# Shaping a nanobody against a DUF1330 domain protein

An exposed strand beside a helical surface poses a mixed chemical problem. Its backbone offers hydrogen bonds, the greasy side chains nearby offer surface to bury, and acidic and basic groups lie among them. A binder has to displace water from such a site without paying too much for the polar groups it covers.

The target here was a DUF1330 domain-containing protein from Cytophagales, possibly just one domain of it, and the binder was a 122-residue nanobody (VHH). All structures and binding outcomes below were computed, not measured.

Target sequence: MPPTQVYYTLLVYIREGQESIYQDYENKVLPLLPKYKGKLELRLKNSITSPNHPDEIHVVSFPTIADFEAYRNDPKRLSLARLFEASVAKAVLIQGIKVDSESSG

Starting nanobody: QVQLQESGGGLVQAGGSLRLSCAASGSGFIVLLSGWYRQAPGKEREFVATINGFGGIRYADSVKGRFTISRDNAKNTVYLQMNSLKPEDTAVYYCAVFVEWQGGVIEWEWYWGQGTQVTVSS

Numbering runs sequentially along each chain and follows no antibody scheme. In the starting model, CDR3 lay along a target strand, with binder Ile106, Trp108 and Trp110 making backbone hydrogen bonds to target Leu93, Ala91 and Ala89, respectively. Binder Leu33, Arg58, Phe98 and Glu100 faced the target's helical residues.

A script chose the replacements, all of them in the nanobody. Each trial was built on and compared with the best design so far, called the reference.

## Trial 1: Glu100Ala

With Glu100Ala in CDR3, the modelled interface deteriorated sharply. The glutamate had formed a salt bridge with target Arg72, and the alanine variant could not be placed on the target with confidence. A methyl group has neither the reach nor the charge to pair with an arginine, so the bridge probably helped anchor the loop. Glu100 stayed.

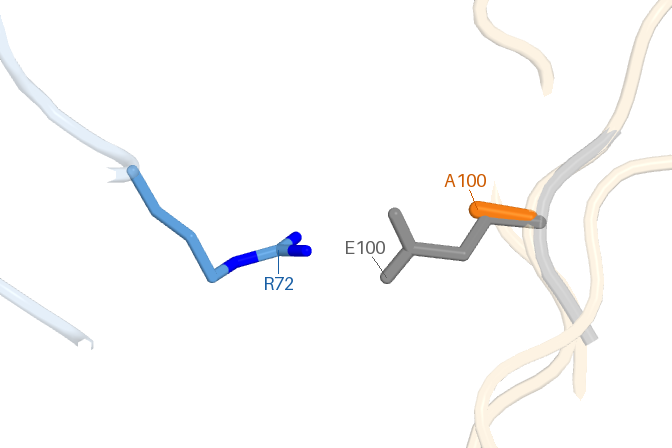
Glu100Ala is shown near target Arg72, with the old side chain gray, the new one orange and target residues blue, as in all the close-ups. Here and below, any dashes link polar atoms that lie close in one sampled model; the discussion ignores those that don't recur across predictions.

## Trial 2: Ile106Val

Ile106Val left the modelled interface about level with the reference. This CDR3 isoleucine had both packed against target Leu93 and hydrogen-bonded to its backbone. Valine, one carbon smaller, lost the packing but kept the bond. Both residues are beta-branched and suit an extended strand, which suggests that the backbone pairing mattered more here than the extra carbon. The reference kept Ile106.

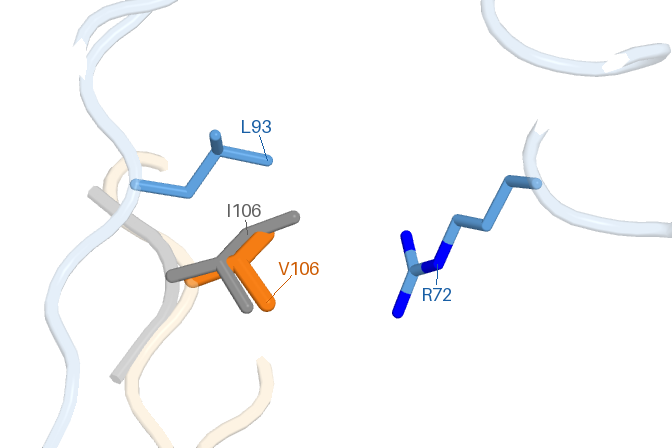
Ile106Val is shown with target Arg72 and Leu93.

## Trial 3: Leu33Arg

The modelled interface improved with Leu33Arg in CDR1. Leucine had rested against target Glu85 but offered nothing to its carboxylate. Arginine preserved that contact and added a salt bridge. Its hydrocarbon stem can do some of a leucine's packing while its tip pairs with the acid, a likely explanation for the gain. This variant became the reference.

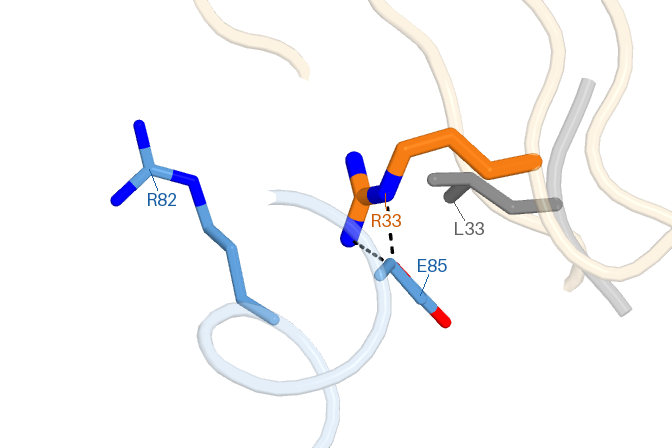
Leu33Arg is shown with target Arg82 and Glu85.

## Trial 4: Leu32Met and Phe98Leu

When Leu32Met and Phe98Leu were made together, the modelled interface deteriorated badly. Binder Leu32, in CDR1, had only grazed target Glu85, whereas Phe98, in CDR3, had sat against both Phe84 and Glu85 of the target. The variant had no reliable bound position. Loss of the aromatic ring was the more obvious suspect, but this trial could not separate the replacements. Both were discarded.

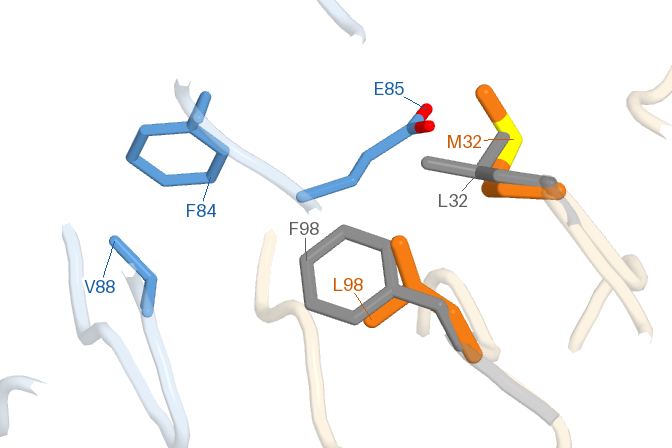
Leu32Met and Phe98Leu are laid onto the earlier design's pose, near target Phe84, Glu85 and Val88.

## Trial 5: Phe98Met

Phe98Met, on its own, made the modelled interface deteriorate severely. The phenylalanine's packing against target Phe84 and Glu85 gave way to an uncertain binding arrangement. Methionine is hydrophobic and fairly large, but it is flexible and has no flat face. Greasiness alone was apparently insufficient here, and Phe98 was retained.

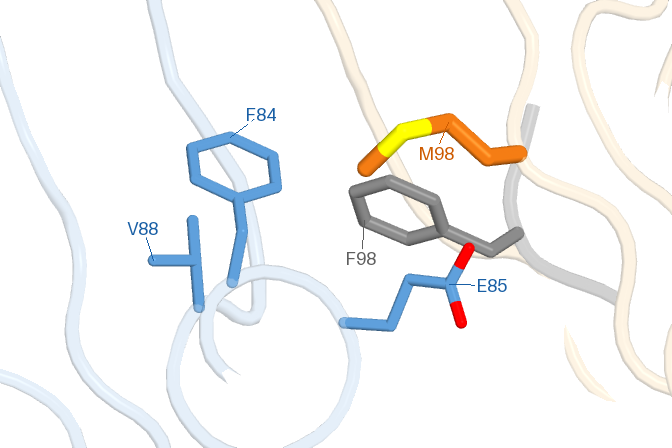
Phe98Met is shown with target Phe84, Glu85 and Val88.

## Trial 6: Ser34Gly

Ser34Gly made no appreciable difference to the modelled interface. Neither residue at this CDR1 position touched the target consistently, even though its neighbour, binder Arg33, did. Removing the side chain therefore cost no direct interaction, and any added backbone freedom seemed harmless. The serine remained.

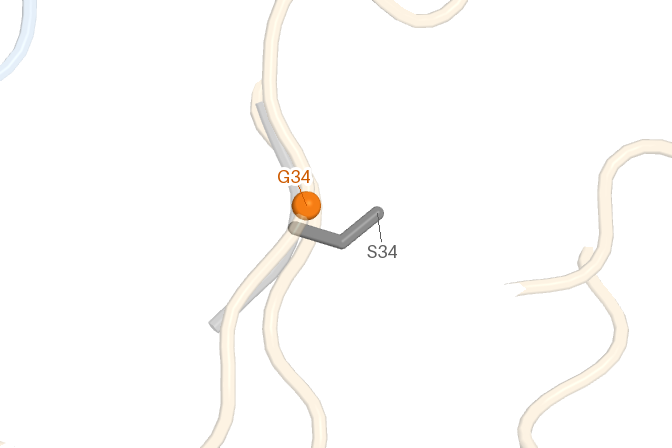
Ser34Gly is shown, with no target residue close enough to be drawn.

## Trial 7: Phe98Gln

The modelled interface deteriorated greatly with Phe98Gln. In principle an amide could hydrogen-bond to target Glu85, but it is a poor substitute for a ring lying against target Phe84, and no dependable pose emerged. Leucine (in a double replacement), methionine and glutamine had now all given this result at binder position 98. The simplest inference was that the spot needed phenylalanine's rigid, aromatic shape, and the reference kept it.

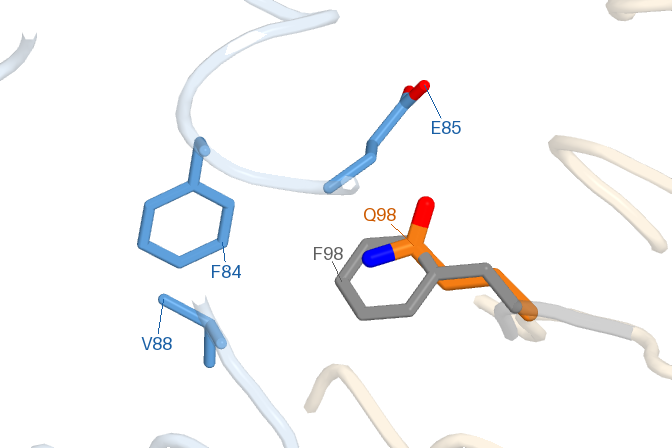
Phe98Gln is laid onto the earlier design's pose, near target Phe84, Glu85 and Val88.

## Trial 8: Arg58Gln and Trp108Leu

Combining Arg58Gln with Trp108Leu caused a large deterioration in the modelled interface. In CDR2, binder Arg58 had lain against target Arg82, putting like charges close together. Glutamine kept the packing and exchanged that repulsion for a hydrogen bond, which looked chemically favorable.

In CDR3, Trp108 had spanned target Phe84, Ala91 and Leu93. Leucine still touched Phe84 and Ala91 and kept the backbone bond to Ala91, but no longer reached Leu93. Poorer filling of this hydrophobic patch was the likelier cause of the loss, although the replacements were not tested separately. Neither was carried forward.

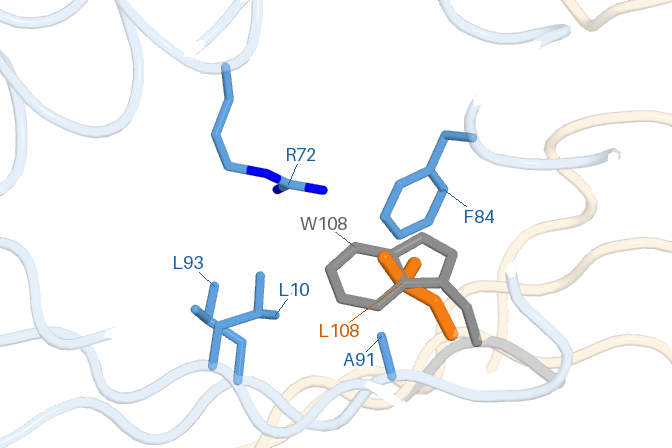
Trp108Leu is shown with target Leu10, Arg72, Phe84, Ala91 and Leu93.

## Trial 9: Trp108Phe and Trp110Gly

Trp108Phe and Trp110Gly together made the modelled interface deteriorate steeply. Binder Trp108 had covered the target's hydrophobic patch. Further along CDR3, Trp110 had leaned on target Glu85 and Ala89, hydrogen-bonded to the backbone of Glu85 and Val88, and paired its own backbone with Ala89.

The variant lacked a trustworthy pose. Phenylalanine shrank one ring system, while glycine removed the other and probably loosened the strand. Whether Phe108 alone would have been tolerated remained unknown, and both tryptophans stayed.

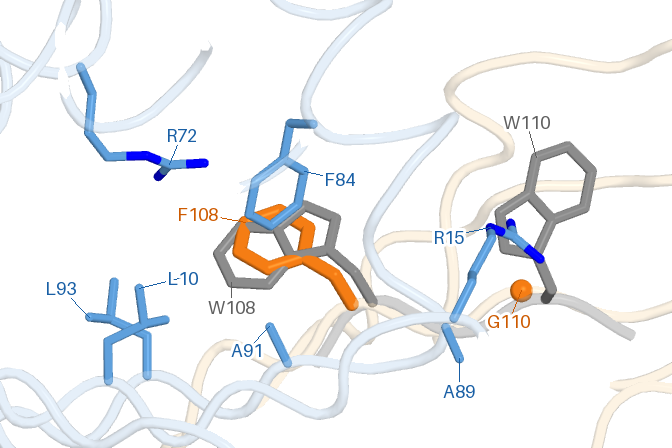
Trp108Phe and Trp110Gly are shown with target residues including Arg15, Phe84, Ala89, Ala91 and Leu93.

## Trial 10: Trp108Ile

With Trp108Ile alone, the modelled interface deteriorated heavily. Tryptophan had bridged target Phe84 on the helix and Ala91 and Leu93 on the strand, while the isoleucine variant found no convincing placement. Isoleucine is hydrophobic and favors strands, so the missing property was probably the breadth of the indole ring. That reading also fitted the leucine and phenylalanine variants. Trp108 was kept.

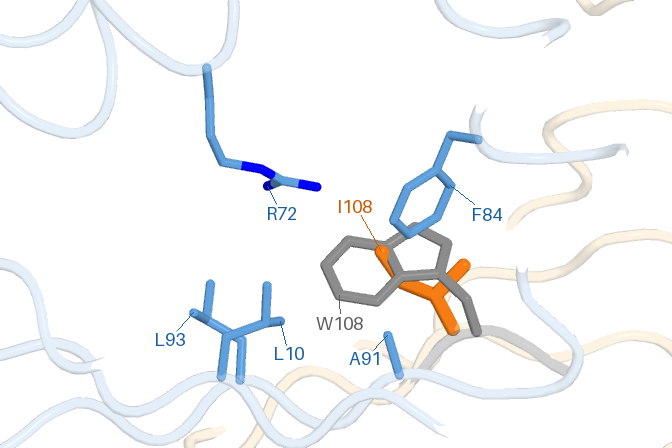
Trp108Ile is shown with target Leu10, Arg72, Phe84, Ala91 and Leu93.

## Trial 11: Trp101Arg and Gln102Asn

Trp101Arg with Gln102Asn improved the modelled interface. Neither CDR3 position made lasting contact with the target before or after, so the contacts did not explain the gain. A change in the loop's preferred shape was possible but unproven, and neither replacement could be credited alone. Both joined Arg33 in the new reference.

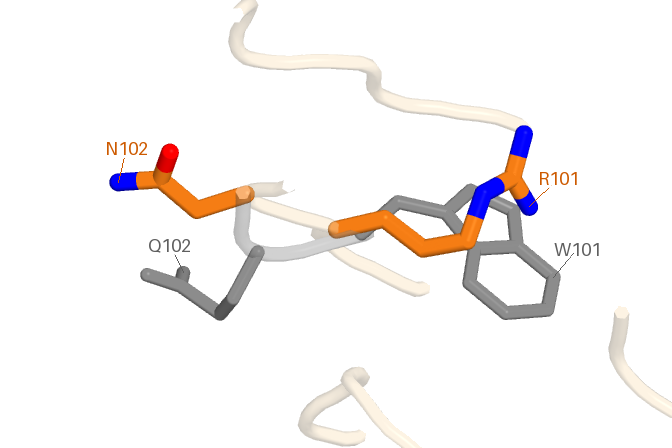
Trp101Arg and Gln102Asn are shown, with no target residue near enough to be drawn.

## Trial 12: Trp110Phe

The modelled interface deteriorated with Trp110Phe. The binder's backbone bond to target Ala89 survived, but the packing moved from target Glu85 to Arg15 and Ala89, and the hydrogen bonds to the backbone of Glu85 and Val88 disappeared. Tryptophan has a ring NH that can donate to a carbonyl, and phenylalanine does not. An aromatic ring thus seemed to do only part of the job, and Trp110 remained.

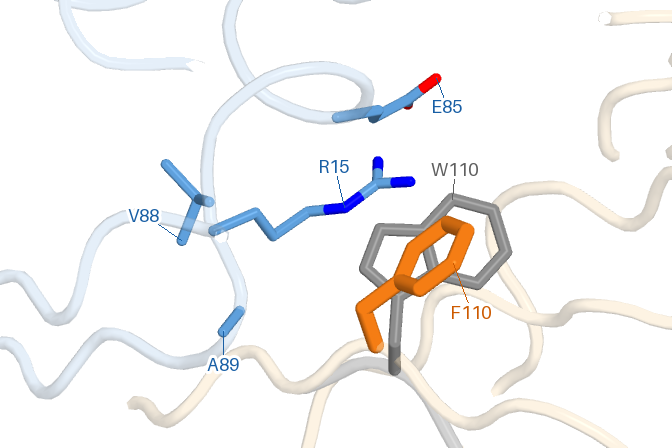
Trp110Phe is shown with target Arg15, Glu85, Val88 and Ala89.

## Trial 13: Arg58Glu and Glu107Ile

After Arg58Glu and Glu107Ile, the modelled interface improved. At binder position 58, the like-charge encounter with target Arg82 became a salt bridge. At CDR3 position 107, glutamate had packed against target Val92, and isoleucine touched both Val92 and Lys90.

Each change was chemically plausible. One matched an acid to a base, and the other set a strand-favoring hydrophobic residue against a valine and a lysine, whose long stem is also nonpolar. Their separate contributions were unknown, and both passed into the reference.

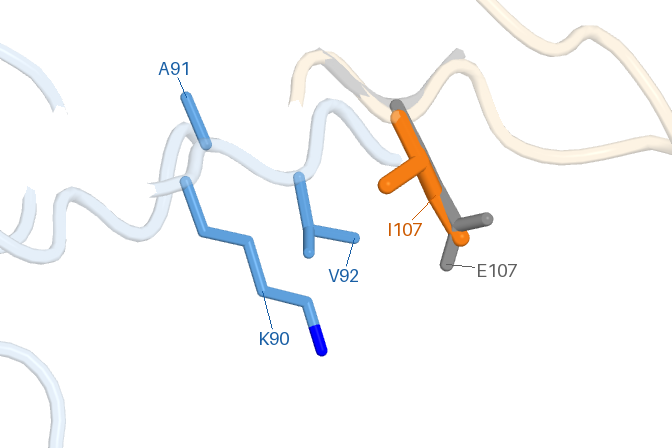
Glu107Ile is shown with target Lys90, Ala91 and Val92.

## Trial 14: Leu32Val and Arg33Asn

Under Leu32Val and Arg33Asn, the modelled interface deteriorated. Binder Val32 merely brushed target Glu85, as the leucine had. Asn33 still lay against Glu85, but made a neutral hydrogen bond where arginine had made a salt bridge. Losing the charge pair was the likelier cause, though a contribution from the valine could not be excluded. The reference kept Leu32 and Arg33.

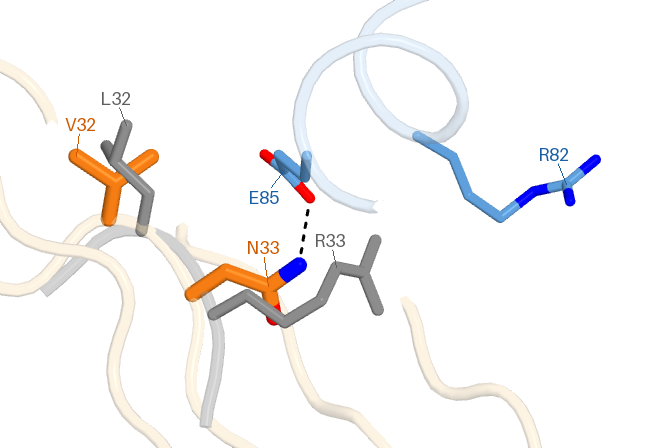
Leu32Val and Arg33Asn are shown with target Arg82 and Glu85.

## Trial 15: Trp108Asp and Trp110Val

Trp108Asp paired with Trp110Val brought a drastic deterioration of the modelled interface. The tryptophans had supplied packing against target Phe84, Glu85, Ala91 and Leu93, along with hydrogen bonds to the target's backbone. Without them, the nanobody's position was unresolved. Aspartate would bring a charge to a hydrophobic patch, and valine lacks both the reach and the NH of an indole. Either could have been damaging, and neither was adopted.

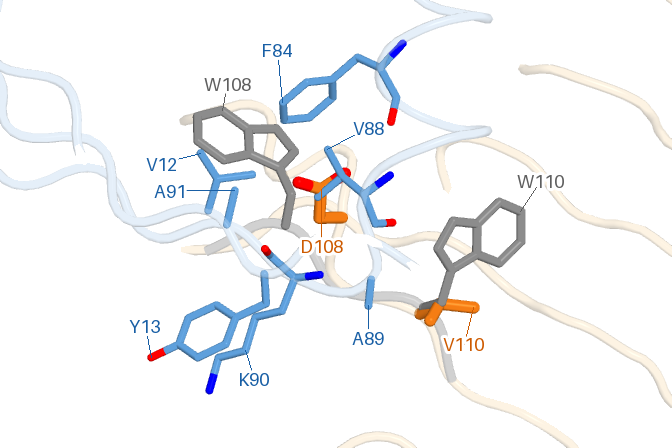
Trp108Asp and Trp110Val are laid onto the earlier design's pose, near target residues including Phe84, Val88, Ala89 and Ala91.

## Trial 16: Arg33Tyr

Arg33Tyr made the modelled interface deteriorate by a wide margin. Tyrosine still packed against target Glu85, but the salt bridge was gone. Leucine and asparagine had also touched that glutamate and fared less well than arginine, pointing to the positive charge as the useful feature. The contacts did not explain why this drop was so large, though a rigid ring may have fitted awkwardly. Arg33 stayed.

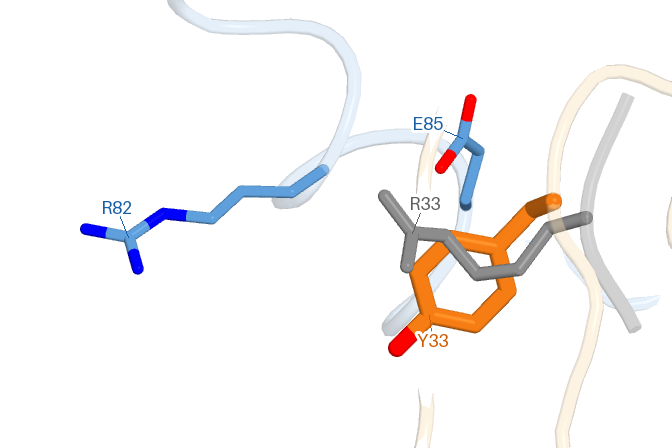
Arg33Tyr is shown with target Arg82 and Glu85.

## Trial 17: Val105Ala

The modelled interface was essentially unchanged by Val105Ala. This CDR3 valine had rested on target Ile94, whereas alanine only skimmed target Val92, Leu93 and Ile94. As at binder position 106, trimming a side chain at this end of the paired strand cost little, suggesting that its packing was peripheral. Val105 was retained.

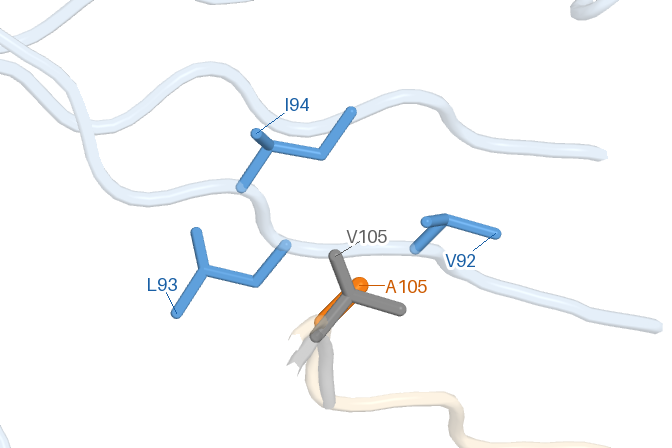
Val105Ala is shown with target Val92, Leu93 and Ile94.

## Trial 18: Ser34Gly

Ser34Gly, tried again on the updated reference, left the modelled interface much as it was. Once more, neither serine nor glycine at this CDR1 position made persistent contact with the target. The intervening replacements had apparently given it no new role, and Ser34 stayed.

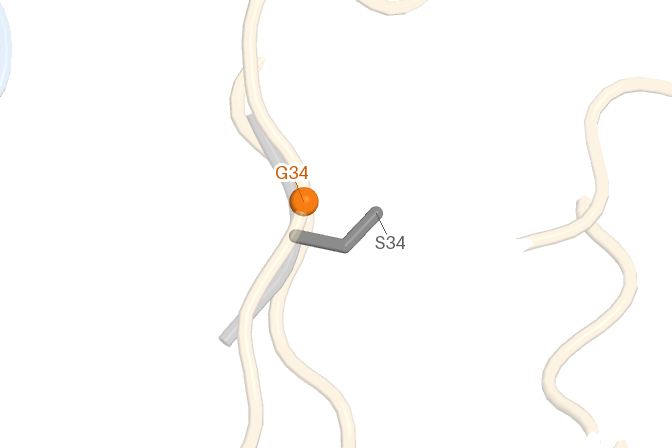
Ser34Gly is shown in the updated reference, with no target residue close enough to be drawn.

## The resulting design

The best design was the one from trial 13, carrying Leu33Arg, Arg58Glu, Trp101Arg, Gln102Asn and Glu107Ile. Its modelled interface was greatly improved over the starting one and was predicted with confidence.

Final nanobody: QVQLQESGGGLVQAGGSLRLSCAASGSGFIVLRSGWYRQAPGKEREFVATINGFGGIEYADSVKGRFTISRDNAKNTVYLQMNSLKPEDTAVYYCAVFVERNGGVIIWEWYWGQGTQVTVSS

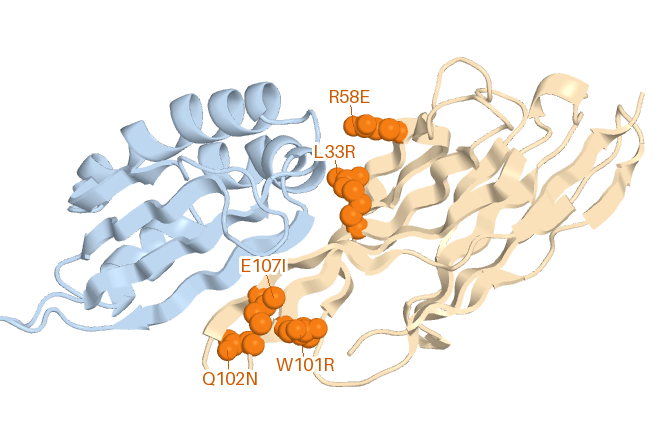
The whole final complex is shown with the target pale blue, the binder pale orange and the side chains that differ from the start as orange spheres.

## What this target wants from a binder

The predictions favored a CDR3 strand paired with the target's backbone at Ala89, Ala91 and Leu93, and supported by aromatic side chains. Binder position 98 did best with phenylalanine against target Phe84 and Glu85. Position 108 did best with tryptophan spanning target Phe84, Ala91 and Leu93. Position 110 also preferred tryptophan, probably because it could both pack and hydrogen-bond to the target's backbone.

Around that core, the models favored complementary charges: binder Arg33 facing target Glu85, and binder Glu100 facing target Arg72. Binder Glu58 opposite target Arg82 and binder Ile107 over target Lys90 and Val92 were favored as a pair. So were binder Arg101 and Asn102, for reasons the contacts did not reveal. Binder positions 34, 105 and 106 tolerated smaller side chains without gaining from them.

The predictions argued against shrinking the aromatic residues, even to other hydrophobic ones, and against neutralizing the charges at binder positions 33 and 100. Placing a positive charge beside target Arg82 also looked best avoided, although that change was never tested alone.